Student: A tryptophan sits in the site we are studying on the bacterial very short patch repair endonuclease, with a phenylalanine beside it and several arginines nearby. How does a nanobody hold on to that?

The target: MADKFSRSKRSSIMSRVKGHNTQPERLVRSLIHKMGFRFRINRADLPGKPDIVLPRHKKIVFVHGCFWHGHKGCRRSARPSTNVEFWDRKLSGNIKRDQRLKRKLERDGWRVLIVWSCETRNTDRVKSKLTTFLRD

The starting nanobody: QVQLVESGGGLVQAGGSLRLSCAASGFTSDPIFMAWFRRAPGKEREFVAAIDVDDDSTFYTDSVKGRFTISRDHAKNTVSLQMNSLRPEDTAVYYCATMSEDSPDLYWGQGTRVTVSA

Structure prediction before any mutation:
Amino acid sequence: MADKFSRSKRSSIMSRVKGHNTQPERLVRSLIHKMGFRFRINRADLPGKPDIVLPRHKKIVFVHGCFWHGHKGCRRSARPSTNVEFWDRKLSGNIKRDQRLKRKLERDGWRVLIVWSCETRNTDRVKSKLTTFLRD
Amino acid sequence: QVQLVESGGGLVQAGGSLRLSCAASGFTSDPIFMAWFRRAPGKEREFVAAIDVDDDSTFYTDSVKGRFTISRDHAKNTVSLQMNSLRPEDTAVYYCATMSEDSPDLYWGQGTRVTVSA
């Protein structure tokens, strides 16, 4: 039980690039690459600084943590029972900011997909979602 | 049962640094986030920083932005708070907190005292 999350320890990820190279994000990038799509990473010049940008197809994929980004209907987005007003303000603000950034990108001609971290726990589900989005 | 054990507190001069650690164990379901709160003498417990377990996104209260950094070590199942440029008003007991999928209630550690002298 104490080692439930030590899986990443055994994969020796400590030498990897920090920040935006999370395990869900890496899985999504791997799947897109295996599908034969080329993409750019670290596009800090775009709203929301998306890590996964397919410029040839004018498509963007965000990988969002369910709690911070407020994945509706997801058990991992449940709000804490203490400091309720604080969490409501913080998380609702995040949701509004995400919506605003997505609209800004869409106005600039981008198509945008949100992949939730919980979805990456089922590789077939996320692969299907990516296939639909990337191949129309 | 979920257990959170903080360490790294102590006495430090203003302008100095401390690194707090919180070791987490006993989860029966996945944690959703890990966070630090603090309680200064005579005040209510207040939010300091949090990290989303799924994507490592971080969030900070305004008074610590640019000075404090929250991070996780997946291999050790720990969360840390690097506190730089400490001020006397940062003096508080610092608590590690988490929430799991099973309940909206927060699990709390025992706290570790940080004292910042002028």

Tutor: Every structure and binding outcome here is a computed estimate, and none has been measured. Numbering runs sequentially along each chain, with no antibody scheme. Your tryptophan is the target's Trp68, and its neighbour is Phe67. Each step makes substitutions in the incumbent, the best design so far.

Student: The binder's Phe33 rests against target Phe67, Pro80 and Trp87, while its Pro104 lies on target Pro80 and Ser81. How does F33A with P104N stack up against the start?

Tutor: Behind it in predicted binding, with no reliable pose. Alanine probably leaves a hollow among those rings, though asparagine may also loosen the binder's CDR3 loop. Either could be responsible.

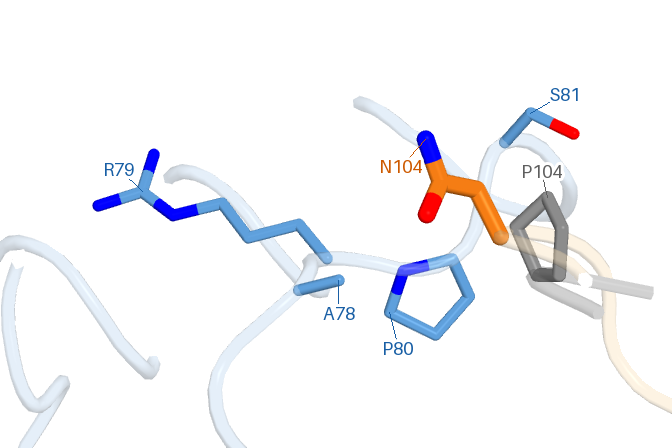
P104N near target Pro80 and Ser81, with the old side chain gray, the new one orange and target residues blue. Dashes in these pictures mark polar contacts in a single prediction; some don't hold up in repeat predictions, and the text doesn't count them.

Student: In CDR3, Met99 touches target Phe67, Arg79 and Pro80, and Ser103 has no steady partner. Does M99Q with S103T improve binding, or is it a liability?

Tutor: It's a predicted liability, and the docking becomes uncertain. Polar glutamine may suit that greasy patch less well than methionine, but its effect isn't isolated.

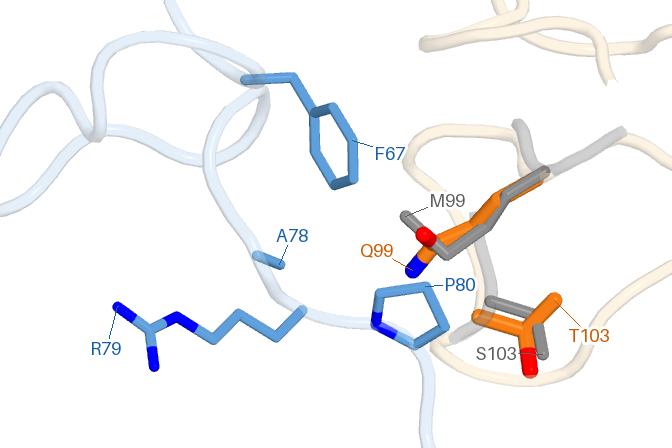
M99Q and S103T with target Phe67, Arg79 and Pro80.

Student: Besides packing, the binder's Pro104 hydrogen-bonds through its backbone to target Ser81. What's the outcome of P104G alone?

Tutor: A reduction in expected binding, without a dependable pose. Glycine could still make backbone bonds, so the likely loss is the proline ring, which supplies packing surface and holds the backbone in shape.

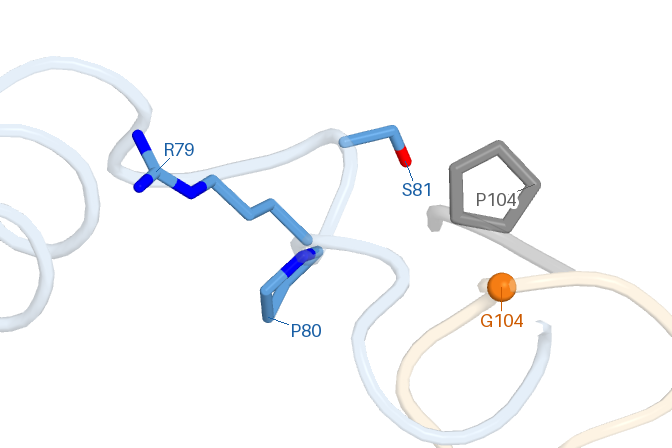
P104G beside target Arg79, Pro80 and Ser81.

Student: Glu101 in CDR3 forms salt bridges with target Arg75, Arg76 and Arg121. How does E101Q compare with the incumbent?

Tutor: It is predicted to fall behind, and no clear binding mode emerges. Glutamine keeps nearly the same shape but lacks the charge, which suggests that this arginine cluster needs an acidic partner.

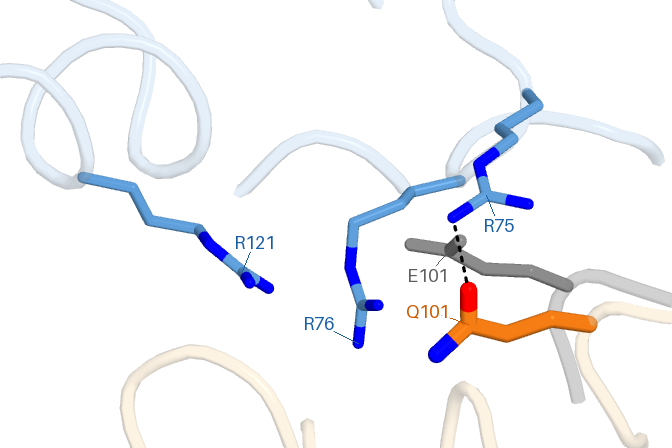
E101Q among target Arg75, Arg76 and Arg121.

Student: The backbone of Pro31, in CDR1, hydrogen-bonds to target Arg76. Does P31W help or hurt when paired with P104Y, at the contact with target Pro80 and Ser81?

Tutor: It hurts modelled binding, leaving the placement unresolved. Large aromatics might crowd the interface, or the loops might miss proline's stiffness.

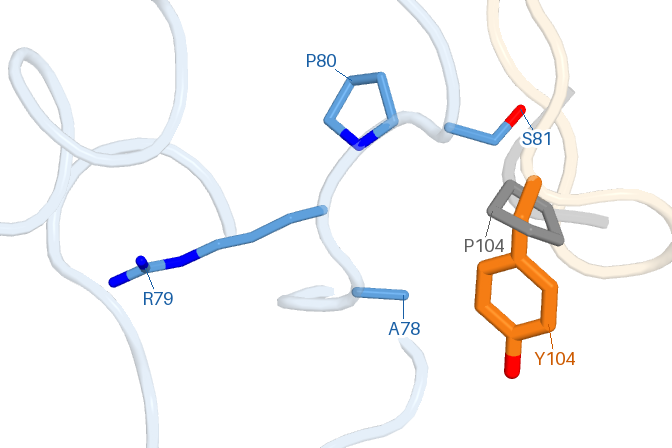
P104Y laid onto the incumbent's pose, near target Pro80 and Ser81.

Student: Leu106 in CDR3 leans on target Pro80. What comes of L106R?

Tutor: Weaker predicted binding, with no trustworthy contacts to inspect. Arginine plausibly spoils a nonpolar contact while bringing positive charge toward an already basic surface.

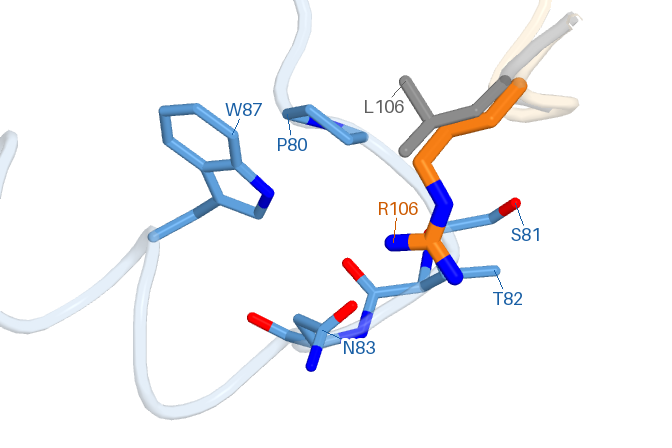
L106R overlaid on the incumbent's pose, with target Pro80, Thr82 and Trp87.

Student: Ala50 in CDR2 touches target Trp68, and the binder's Phe33 meets target Phe67, Pro80 and Trp87. Where does F33K with A50I stand?

Tutor: Behind the incumbent, as computed, and without a settled pose. Burying lysine among rings should be costly, and isoleucine may be too large for alanine's space. Both variants that replace Phe33 lose, though each carries another substitution.

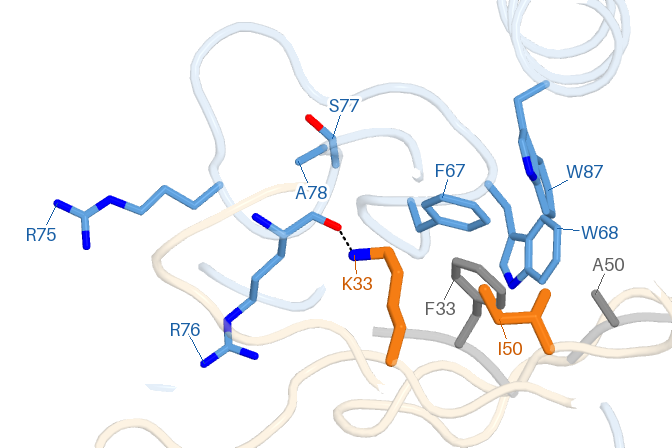
F33K and A50I with target Phe67, Trp68 and Trp87.

Student: Binder Pro31 bonds to target Arg76, and binder Leu106 covers target Pro80. Is P31W with L106T a gain or a liability?

Tutor: A liability, by prediction, with the geometry left uncertain. Threonine offers less nonpolar surface than leucine, and tryptophan could distort CDR1. This pair can't tell those effects apart.

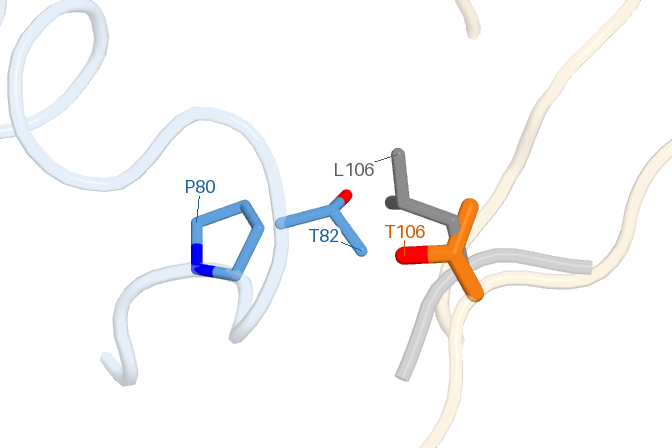
L106T placed on the incumbent's pose, beside target Pro80 and Thr82.

Student: What's the outcome of M99Q with E101D? The methionine lies against target Phe67 and Pro80, and the glutamate pairs with the target's arginines.

Tutor: A drop in predicted binding, and no convincing complex. Aspartate keeps the charge with less reach. Since M99Q appears in another losing pair, it is a suspect, though unproven.

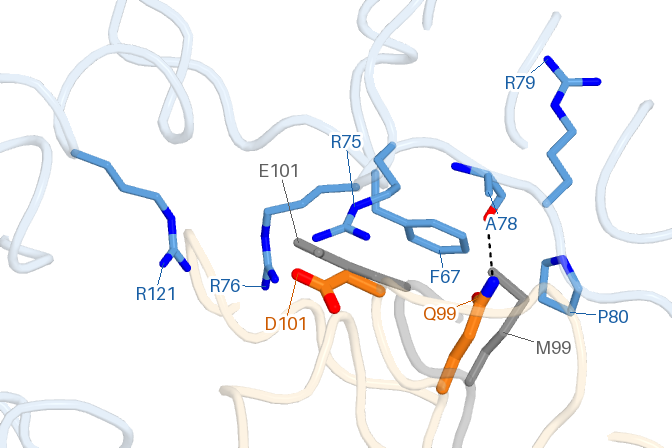
E101D and M99Q with target Phe67, Arg75, Arg76 and Pro80.

Student: Asp105 in CDR3 hydrogen-bonds to target Ser81. How does D105P stack up?

Tutor: Behind the incumbent in the predictions, which give it no firm placement. Proline's side chain cannot make that bond, and a second proline in a row may bend the loop unfavorably.

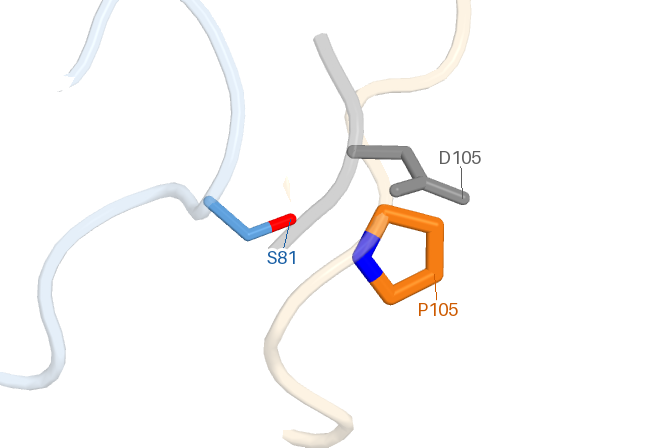
D105P next to target Ser81.

Student: Thr58 in CDR2 only grazes target Trp68. Does T58F improve binding when joined by E101D, at the salt bridges to the target's arginines?

Tutor: The pair is predicted to be neutral, so it isn't kept. The new Phe58 meets target Val17, while the binder's Asp101 bridges to target Arg75 and Arg76, adds a backbone bond to Arg75 and loses Arg121. A shorter acid seems tolerable here, unless the phenylalanine is offsetting a cost.

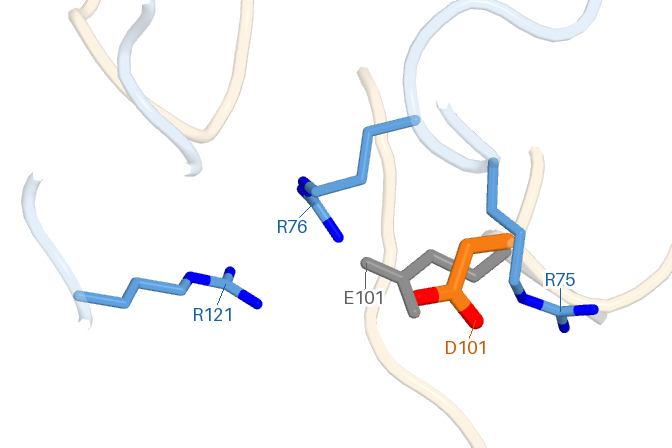
E101D with target Arg75, Arg76 and Arg121.

Student: And what results when E101D comes with P31L, at the proline whose backbone binds target Arg76?

Tutor: Reduced binding is expected, and the pose is unclear. With E101D tolerated in the previous step, suspicion falls on losing the proline, which may shape CDR1. Every variant replacing it fares worse, but none changes it alone.

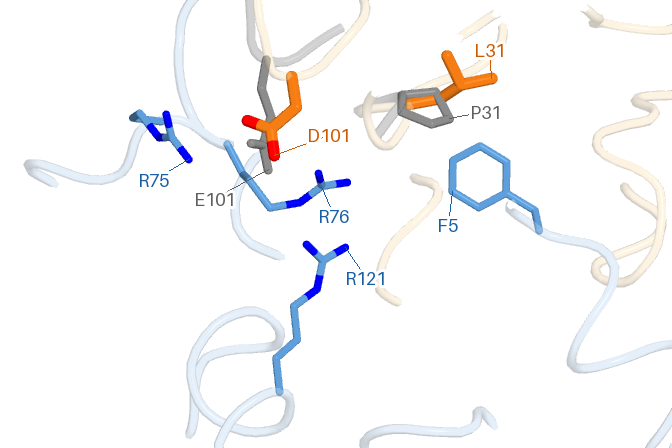
E101D and P31L superimposed on the incumbent's pose, with target Arg75, Arg76 and Arg121.

Student: Asp55 in CDR2 touches target Gly65 and hydrogen-bonds to its backbone. How does D55G compare?

Tutor: It trails the incumbent in computed binding, with no reliable arrangement. Removing the side chain gives up that contact and may make CDR2 too flexible.

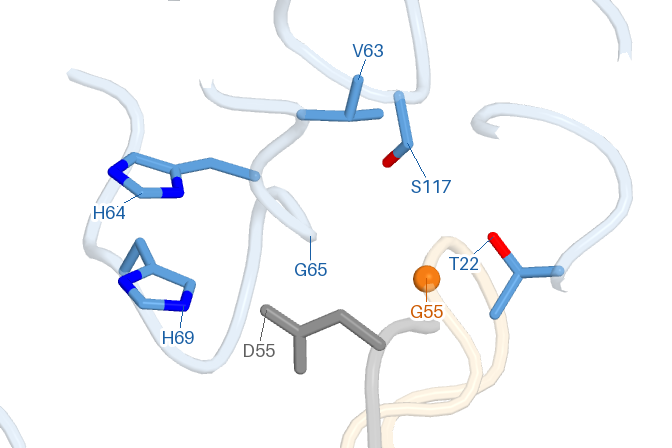
D55G near target Thr22, Gly65 and Ser117.

Student: Phe59 in CDR2 lies against target Trp68 and Lys90. Is F59S a help or a liability?

Tutor: Neither; it is modelled as neutral, and the start remains the incumbent. Serine still touches target Trp68 and now hydrogen-bonds to Lys90. That bond may make up for the lost ring.

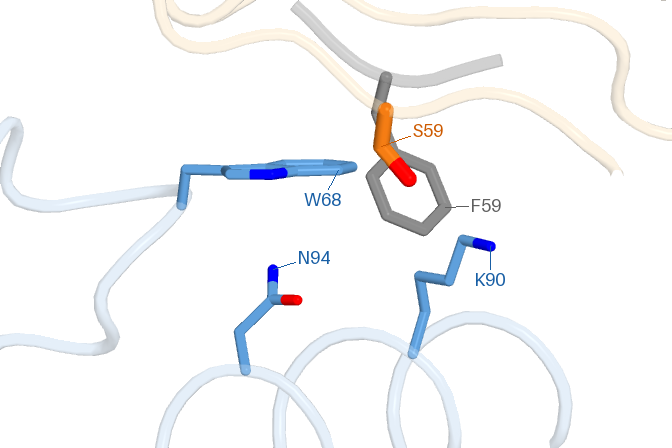
F59S beside target Trp68 and Lys90.

Student: Asp52 in CDR2 contacts target Trp68 and hydrogen-bonds to its backbone. What does D52M do, together with F59Q at the contact with target Trp68 and Lys90?

Tutor: It lowers predicted binding and leaves no credible pose. As binder position 59 accepts a polar serine, methionine is the likelier cause: it cannot replace a carboxylate as a partner for backbone amides.

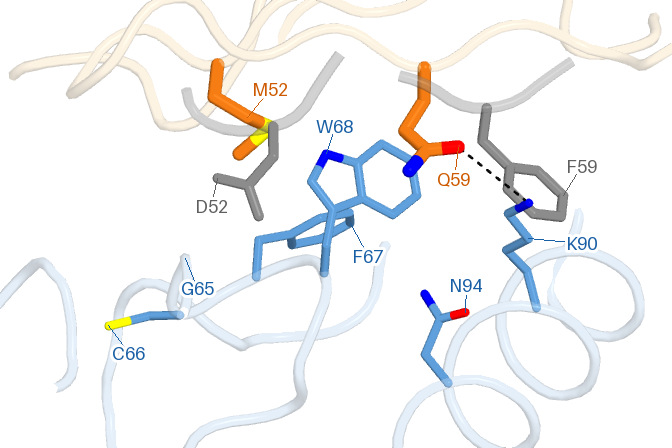
D52M and F59Q with target Phe67, Trp68 and Lys90.

Student: Phe27 in CDR1 makes no lasting target contact, whereas binder Leu106 sits on target Pro80. How does F27Q with L106D measure up?

Tutor: It is predicted to lag, and its contacts can't be read with confidence. Like arginine and threonine, aspartate puts a polar group where leucine packs. The phenylalanine might also matter by supporting CDR1 from within.

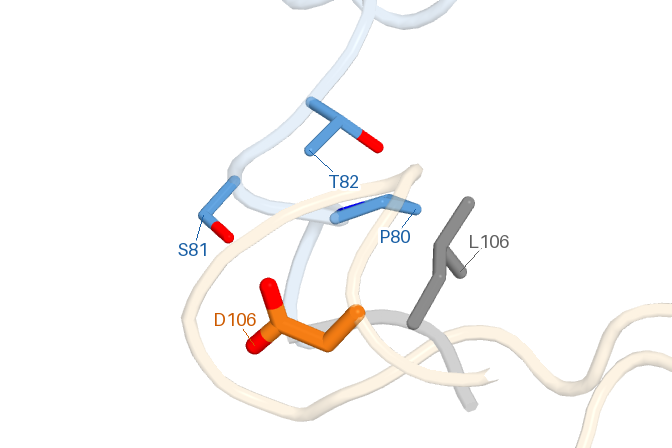
L106D laid over the incumbent's pose, near target Pro80, Ser81 and Thr82.

Student: Asp30 in CDR1 has a salt bridge to target Arg121, and binder Asp52 bonds to the backbone of target Trp68. Does D30E with D52E help or hurt?

Tutor: It greatly improves predicted binding and becomes the incumbent. The binder's Glu30 bridges to target Arg76 as well as Arg121. Its Glu52 packs against target Gly65 and Phe67 and hydrogen-bonds to the backbone of Cys66, Phe67 and Trp68. An extra methylene apparently lets each acid reach further, though neither can take the credit alone.

Elsewhere, binder Asp55 now touches target Pro24, while binder Asp54, Ser57 and Phe59 lose their packing with target Ser117, Trp68 and Lys90, respectively.

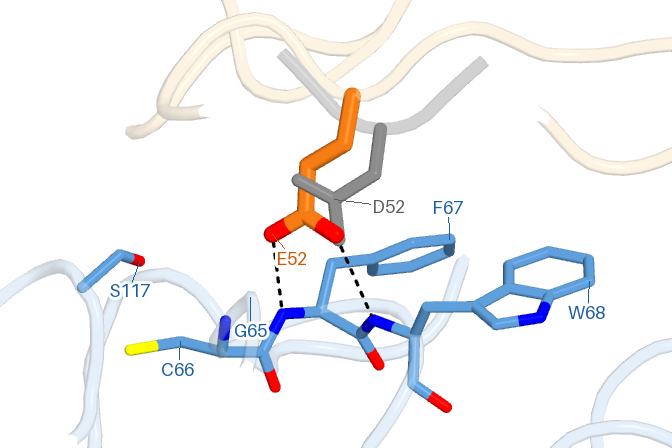
D52E alongside target Gly65, Cys66, Phe67 and Trp68.

Student: With both glutamates carried forward and binder Asp55 resting on target Pro24, what's the outcome of D55T?

Tutor: An improvement in predicted binding, so it is kept. The pose shifts, and the threonine only brushes target Pro24, Gly65 and Ser117, so its contacts don't explain the gain. Perhaps the charge is unhelpful once its backbone bond is gone, while threonine restrains the loop as glycine cannot. The glycine variant has a different background, however.

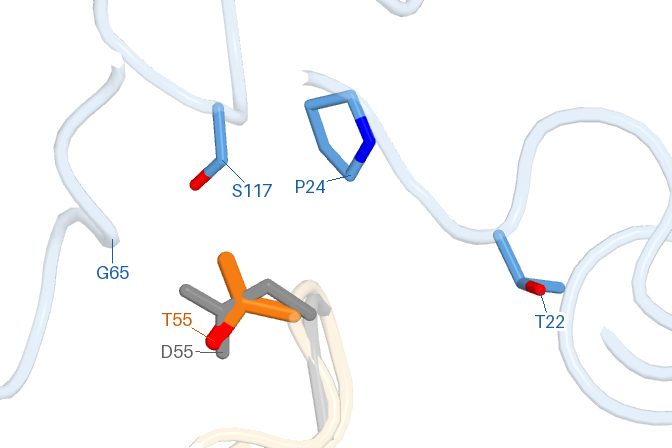
D55T with the previous binder laid onto the new pose, near target Pro24, Gly65 and Ser117.

Student: Which design ranks highest overall?

Tutor: The one carrying D30E, D52E and D55T. Its predicted binding is far better than the start's, and its modelled interface is moderately confident.

Its sequence: QVQLVESGGGLVQAGGSLRLSCAASGFTSEPIFMAWFRRAPGKEREFVAAIEVDTDSTFYTDSVKGRFTISRDHAKNTVSLQMNSLRPEDTAVYYCATMSEDSPDLYWGQGTRVTVSA

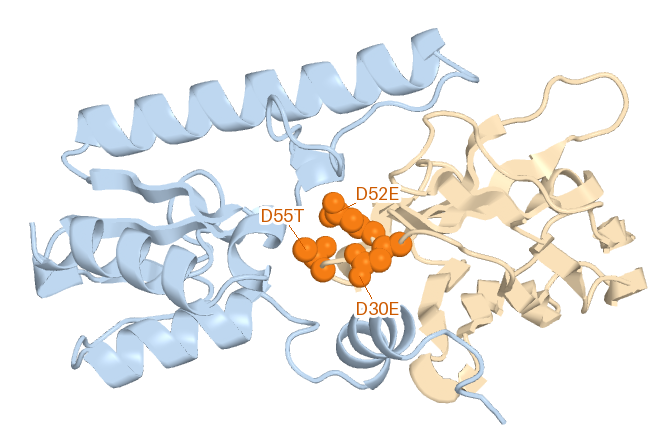
The whole final complex, with the target pale blue, the binder pale orange and the side chains of D30E, D52E and D55T as orange spheres.

Student: So what does this target want from a binder?

Tutor: The predictions favor acids facing its arginines. In the top design, binder Glu30, Asp54, Glu101 and Asp102 between them engage target Arg16, Arg75, Arg76 and Arg121. Reach appears to count too: glutamates at binder positions 30 and 52 together outrank aspartates, with the latter position bonding to the target backbone from Cys66 to Trp68.

They also favor keeping the nonpolar cover that binder Ile32, Phe33, Phe47, Met99, Pro104 and Leu106 give to target Phe67, Pro80, Phe86 and Trp87, though positions 32 and 47 are never varied. On the binder, keep Pro31 and Asp105 with their hydrogen bonds, and prefer threonine at 55 alongside the glutamates; position 59 takes phenylalanine or serine.

Avoid neutralizing binder position 101, or placing glycine at 55 or 104, proline at 105 or arginine at 106. Less certainly, because the evidence comes from pairs, avoid small or charged residues at 33, glutamine at 99 and methionine at 52.